Q: The target is an anti-sigma factor antagonist from Actinomycetota, and the binder is a nanobody, numbered sequentially along its chain.

Target sequence: MAAHSLSLEVDRREDGAPCLIVGGEIDLSTAPALEEAAGALLDERPNTLVLDFAGVPFCDSSGIGVLVRLYNRATVIGCRLVVRRPTVNVRGVLDMTSLTRVLRIDGDQPDASPTT

Starting nanobody: QVQLVESGGGLVQAGGSLRLSCAASGRTSSINAIGWFRQAQGKEREFVATIGVPYGVKYYTNSVKGRFTISRDDATNTVYLQMNSLKPEDTAIYYCAASLDPGVYGLERPEDVDYWGQGTQVTVSS

Predicted starting complex, target first:
């Protein structure tokens, strides 16, 4: 049987800023892959690292631990860590753990329908 | 110590599909990243798609995203490039490339490549 794993894909923006596109559940078995892939991108010392979580339906305490460690590493090098498009469930976990107070969340808009 | 053999190139009409294969042999357990570069006539060799071996992290150049898919079969040490919706701009010699350096996760620069295949021609006619 194939092991449970994340889909991890690096997308580079026009200015060269890395975006890690993540698909699948983040838990104890998959969190090391996320940490290694994002860590390799932080080793490039980018100004911004984007984690695209649109494909992430679930993130447990193992994933939160990875995000905390990645945030701390990014801060040391002056890199802004951004979580883009978290799902409703994952956003709720980020809110409950107060990570939304330190991480930049793109696509998190309190008034998301300005079109009236 | 690592040999890379490409196959699957050829002539195809625009909008068509091809699947490239790269069979790796030799000290394949040392490969840390593997994938595809291409060189169109008159241009520099450019990265197309690579995959990092430890965690399967995939990297694509922007012009092929959504059209090309890289995959790897661990049992056969074979890497595939599924190329769909081919365009004349995709015409090039496609090279399999591998890095043994454990610090190279994203094999996106030719200077990071340790082993090259001999290349397979892909020609997309309009």

A: All structures and effects of mutations here are computed predictions, not measurements.

Q: How does V53->A in the binder alter the predicted interaction with the target?

A: It leaves it about the same. Position 53 lies in CDR2, and neither valine nor the smaller alanine makes a steady contact with the target, so trimming the side chain probably costs little. The starting design remains the parent, the design that each trial builds on and is compared with.

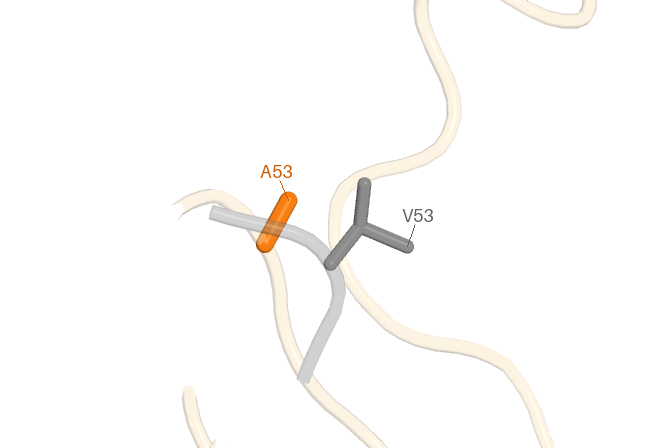
V53->A, with no target residue near enough to draw; close-ups show the old side chain in gray, the new one in orange and target residues in blue. Each close-up shows one of several predicted models, with close polar atoms joined by dashes; the text counts only contacts that most of the models share.

Q: Does Y105->M/E108->W impair predicted binding?

A: Yes, severely. In the parent's CDR3, Y105 rests against the target's helix at E36 and A40, while E108 lies against the target's R12 and forms a salt bridge with it. The variant gives up both an aromatic ring and a charge pair, and it has no reliable binding pose. This trial cannot divide the blame between the two mutations, and neither is kept.

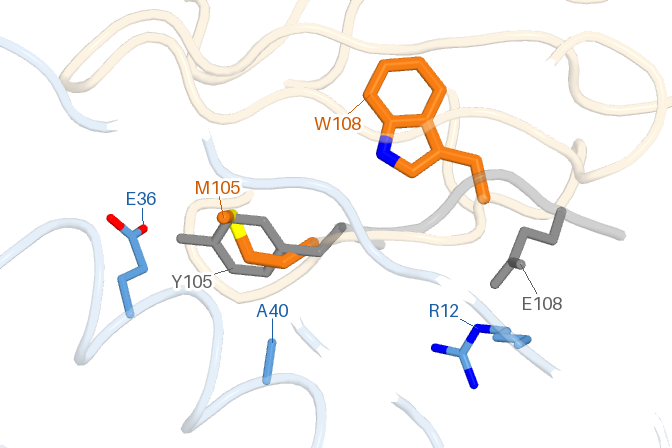
Y105->M/E108->W, with the target's R12, E36 and A40.

Q: Is the effect of Y59->F on predicted affinity positive, negative or null?

A: Strongly negative. The binder's Y59, in CDR2, packs against V10 on a strand of the target. Phenylalanine keeps the ring and lacks only the hydroxyl, yet the complex can no longer be modelled with confidence. The contact with V10 doesn't explain why this parent is so sensitive. Tyrosine stays.

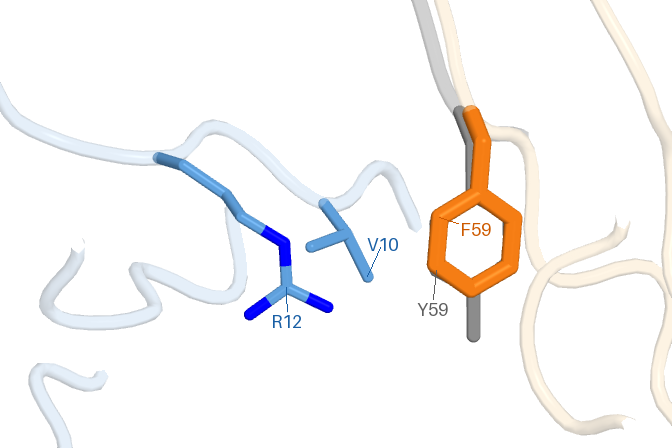
Y59->F, with the target's V10 and R12.

Q: So if I introduce Y59->L, does predicted binding go down?

A: Yes, it drops sharply, and no convincing pose emerges. Leucine is hydrophobic and might seem a natural partner for the target's V10, but it is shorter than tyrosine and has no flat ring. Hydrophobicity alone appears insufficient here, and the parent is unchanged.

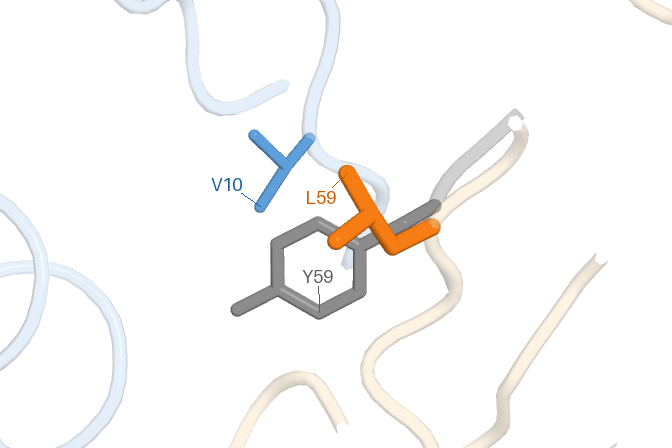
Y59->L, with the target's V10.

Q: I'm deciding whether to order E108->Q. Is it expected to bind better or worse than the parent?

A: Much worse, with no dependable pose. Glutamine is close to glutamate in size but neutral, so it cannot form the salt bridge with the target's R12. It would also remove any repulsion from the target's nearby E44, but the charge pair seems to matter more. The binder keeps E108.

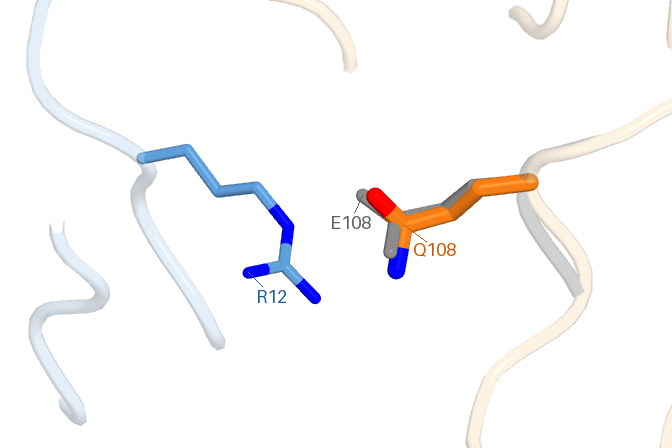
E108->Q, laid onto the earlier design's pose, with the target's R12.

Q: Claim: G52->R is a better predicted binder than the parent. Agree or disagree?

A: Agree, it is predicted to bind better. The binder's G52, in CDR2, has no side chain and no steady contact with the target. Arginine reaches E36 on the target's helix and forms a salt bridge. The gain probably comes from giving this acidic residue a positive partner. The variant becomes the parent.

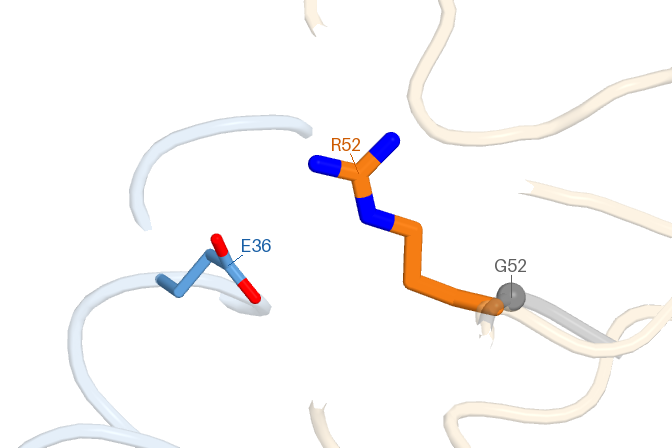
G52->R, with the target's E36.

Q: What does Y59->H do to the modelled interaction?

A: It greatly diminishes it. Histidine offers a ring, but one smaller and more polar than tyrosine's, which may make it a poor cover for the target's nonpolar V10. The variant's placement on the target is uncertain, and the mutation is discarded.

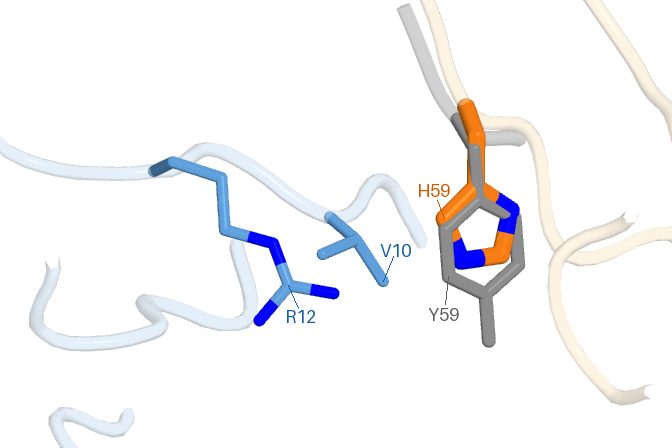
Y59->H, with the target's V10 and R12.

Q: Does Y55->H impair predicted binding?

A: Yes, it is impaired. The parent's Y55, in CDR2, lies across P32, A33 and E36 of the target's helix. Histidine still touches A33 and E36 but loses P32. The shorter side chain covers less of the helix, which may account for the decline. Y55 is retained.

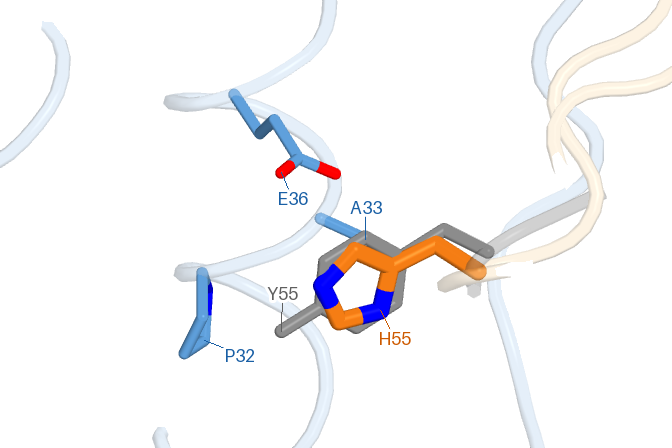
Y55->H, with the target's P32, A33 and E36.

Q: Is the predicted effect of K58->W positive, negative or null?

A: Negative, by a wide margin. The binder's K58, in CDR2, makes backbone hydrogen bonds to the backbone of the target's L8 and V10, as neighboring strands do in a sheet. Tryptophan yields no trustworthy pose. Those bonds don't require a lysine side chain, so one possibility is that the bulky indole disturbs the close approach of the backbones. The parent stands.

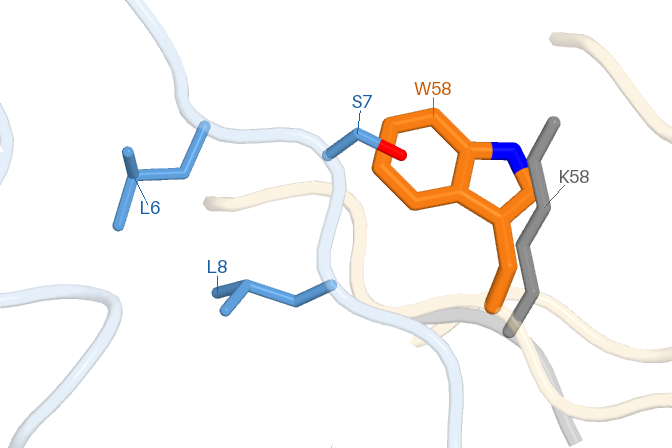
K58->W, with the target's L6, S7 and L8.

Q: If I put in Y55->D, does predicted binding go down?

A: Yes, steeply, and the pose becomes unreliable. Aspartate is probably too short to cover the target's P32 and A33 as tyrosine does, and it would bring a negative charge close to the target's E36. Both effects could contribute. The mutation is not carried forward.

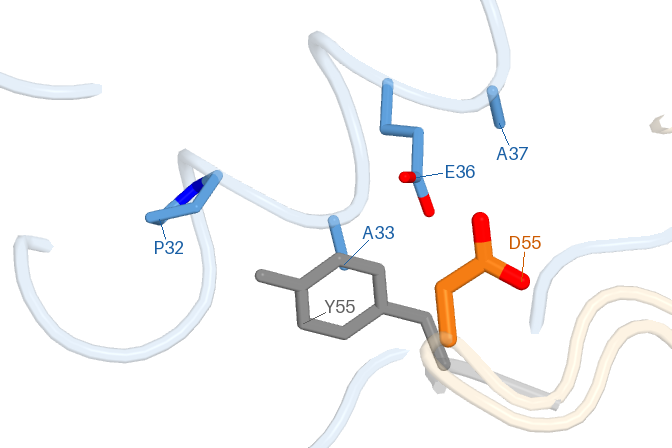
Y55->D, laid onto the earlier design's pose, with the target's P32, A33, E36 and A37.

Q: Suppose I order Y59->D. Should I expect it to bind better or worse than the parent?

A: The prediction is far worse, with no well-defined binding pose. A small, charged side chain replaces the ring that rests on the target's V10. Together with the leucine and histidine results, this suggests that the position needs a broad, largely nonpolar face. The parent keeps Y59.

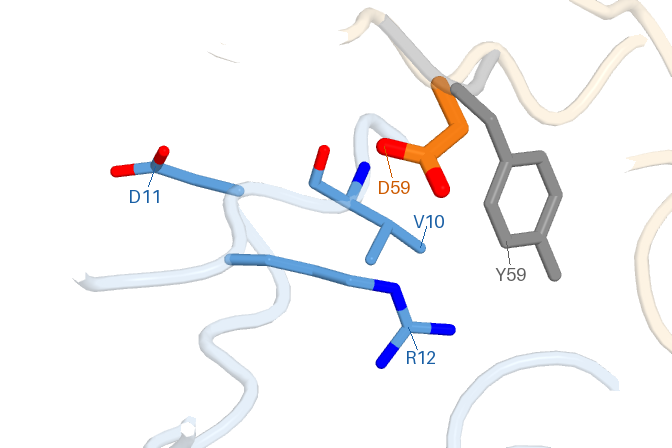
Y59->D, laid onto the earlier design's pose, with the target's V10, D11 and R12.

Q: Claim: K58->L/Y105->P is a better predicted binder than the parent. Agree or disagree?

A: Agree, predicted binding improves. The binder's L58 preserves the backbone hydrogen bonds to the target's L8 and V10 and adds packing against its E9. In CDR3, the parent's Y105 hydrogen-bonds to the target's E36 and packs against E36, A37 and A40, whereas proline touches only A40.

The design therefore improves despite losing contacts on the helix. Leucine may fit the strand better, or proline may stiffen CDR3 in a useful shape, but neither is tested alone, so the credit belongs to the pair. Both pass into the new parent.

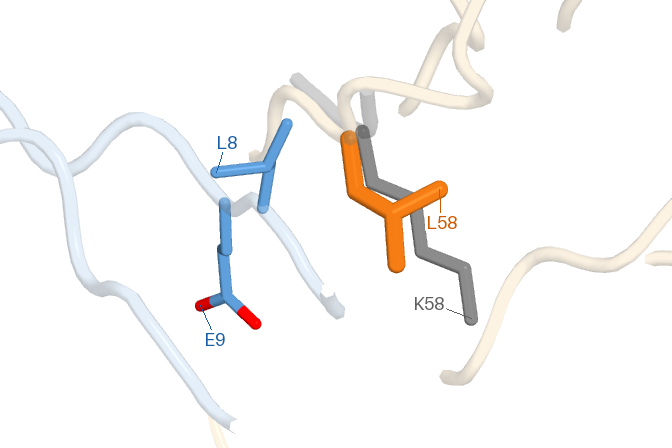
K58->L, with the target's L8 and E9.

Q: How does Y55->T alter the predicted interaction?

A: It weakens it greatly, leaving no credible pose. Threonine has a hydroxyl, as tyrosine does, but holds it near the backbone on a short, branched side chain. It probably cannot span the target's P32, A33 and E36 as the ring does. Tyrosine remains.

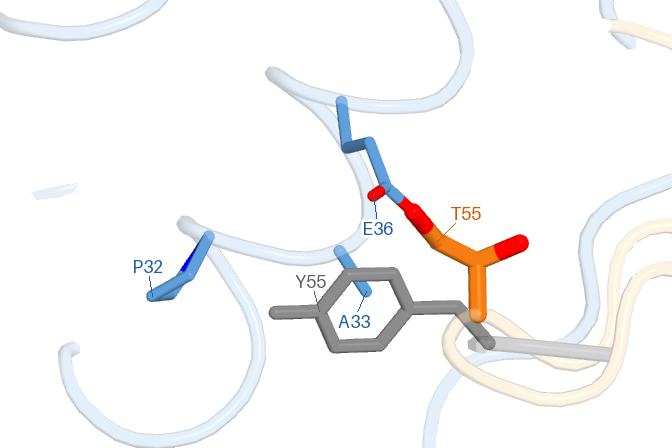
Y55->T, with the target's P32, A33 and E36.

Q: Does Y59->F impair predicted binding in the current parent?

A: No, it improves it. The binder's F59 packs against the target's V10 just as Y59 does, so the contacts don't explain the gain. The same mutation is strongly unfavorable in the starting design, which lacks R52, L58 and P105. Those changes may steady the complex enough for a purely nonpolar ring to be useful. A mutation's effect can depend on the sequence around it, and this time F59 joins the parent.

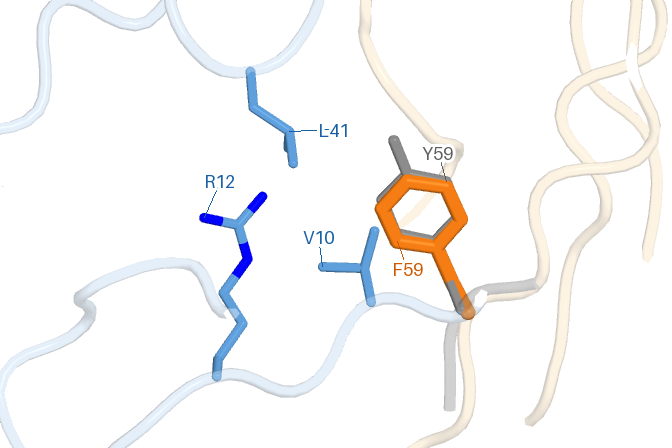
Y59->F, with the target's V10, R12 and L41.

Q: Is the effect of Y55->F/L58->M on predicted affinity positive, negative or null?

A: Heavily negative, and the binder cannot be placed with confidence. One mutation removes the hydroxyl from the ring lying on the target's P32, A33 and E36. The other puts a more flexible side chain where leucine meets the target's E9. This trial alone cannot tell which does the damage, and both are dropped.

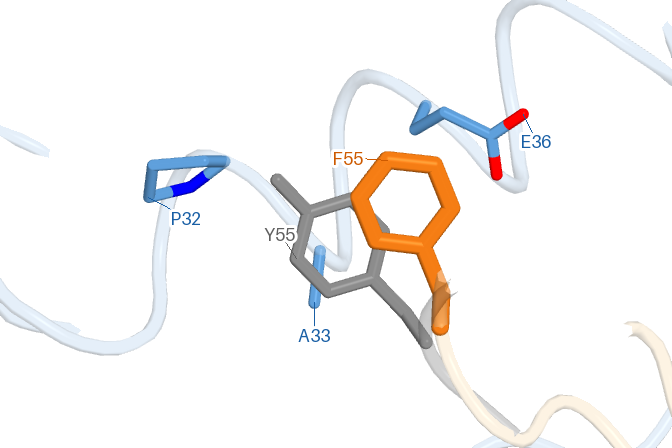
Y55->F, laid onto the earlier design's pose, with the target's P32, A33 and E36.

Q: So if I introduce only Y55->F, does predicted binding go down?

A: Yes, it falls a long way, so this mutation is enough for a large loss without L58->M. Phenylalanine still lies against the target's P32, A33 and E36, and the contacts don't account for the result. Tyrosine's hydroxyl appears to matter along with its ring, although no hydrogen bond to the target is identified for it. The parent keeps Y55.

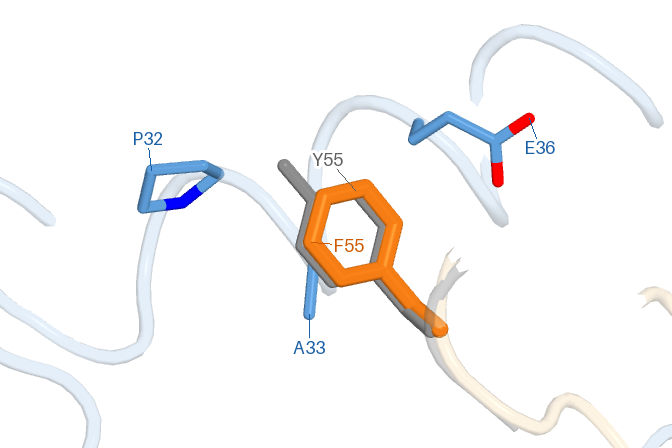
Y55->F, with the target's P32, A33 and E36.

Q: I'm considering ordering P54->R/L58->M. Is it expected to bind better or worse than the parent?

A: Far worse. In the binder's CDR2, R54 only grazes the target's E36, as P54 does, and gains no salt bridge. M58 keeps the backbone bonds to the target's L8 and V10 and the packing against E9. The visible loss is elsewhere: the binder's R52 no longer packs against E36. Removing proline may loosen the loop, or a second arginine may disturb R52, but a contribution from methionine can't be excluded. Neither mutation is kept.

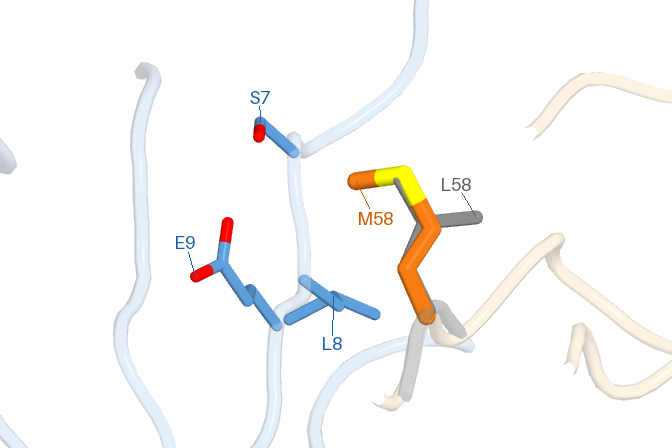
L58->M, with the target's S7, L8 and E9.

Q: Which design is best overall?

A: The one carrying G52->R/K58->L/Y59->F/Y105->P. It is predicted to bind far better than the starting nanobody, with a confidently modelled interface.

Final sequence: QVQLVESGGGLVQAGGSLRLSCAASGRTSSINAIGWFRQAQGKEREFVATIRVPYGVLFYTNSVKGRFTISRDDATNTVYLQMNSLKPEDTAIYYCAASLDPGVPGLERPEDVDYWGQGTQVTVSS

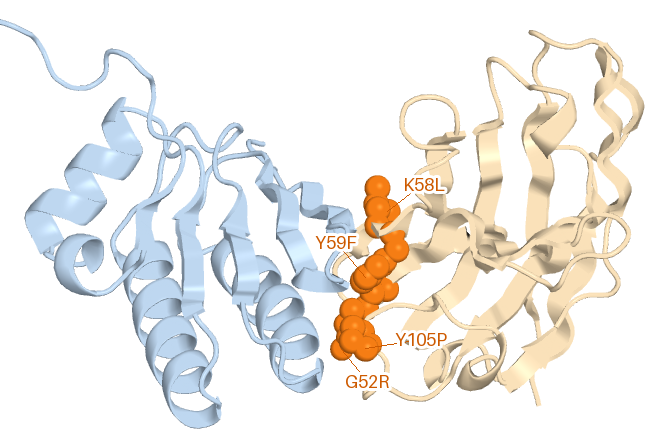
The final complex, with the target in pale blue, the binder in pale orange and side chains that differ from the start as orange spheres.

Q: What does this target want from a binder?

A: The predictions favor a binder that engages both a strand and a helix. Along the target's strand, they favor backbone pairing from binder position 58 to L8 and V10, with a large aromatic ring at 59 over V10. That ring is tyrosine in the starting design, with phenylalanine preferred once R52, L58 and P105 are present. The binder's L58 and framework Y60 pack against the target's E9, and its V57 touches the target's L8 and A37. Two salt bridges extend this surface, from the binder's K65 to D11 and from its E108 to R12. V57, Y60 and K65 are not tested by mutation.

On the target's helix, the predictions favor arginine at binder position 52 to pair with E36, and tyrosine specifically at 55 to cover P32, A33 and E36. The binder's P105 rests against the target's A40 and E44, though its benefit is seen only together with L58. Binder position 53 tolerates alanine.

The predictions argue against neutralizing the binder's E108, putting tryptophan at 58, using leucine, histidine or aspartate at 59, or combining R54 with M58. They also favor leaving Y55 alone, since every replacement tried is worse, even phenylalanine.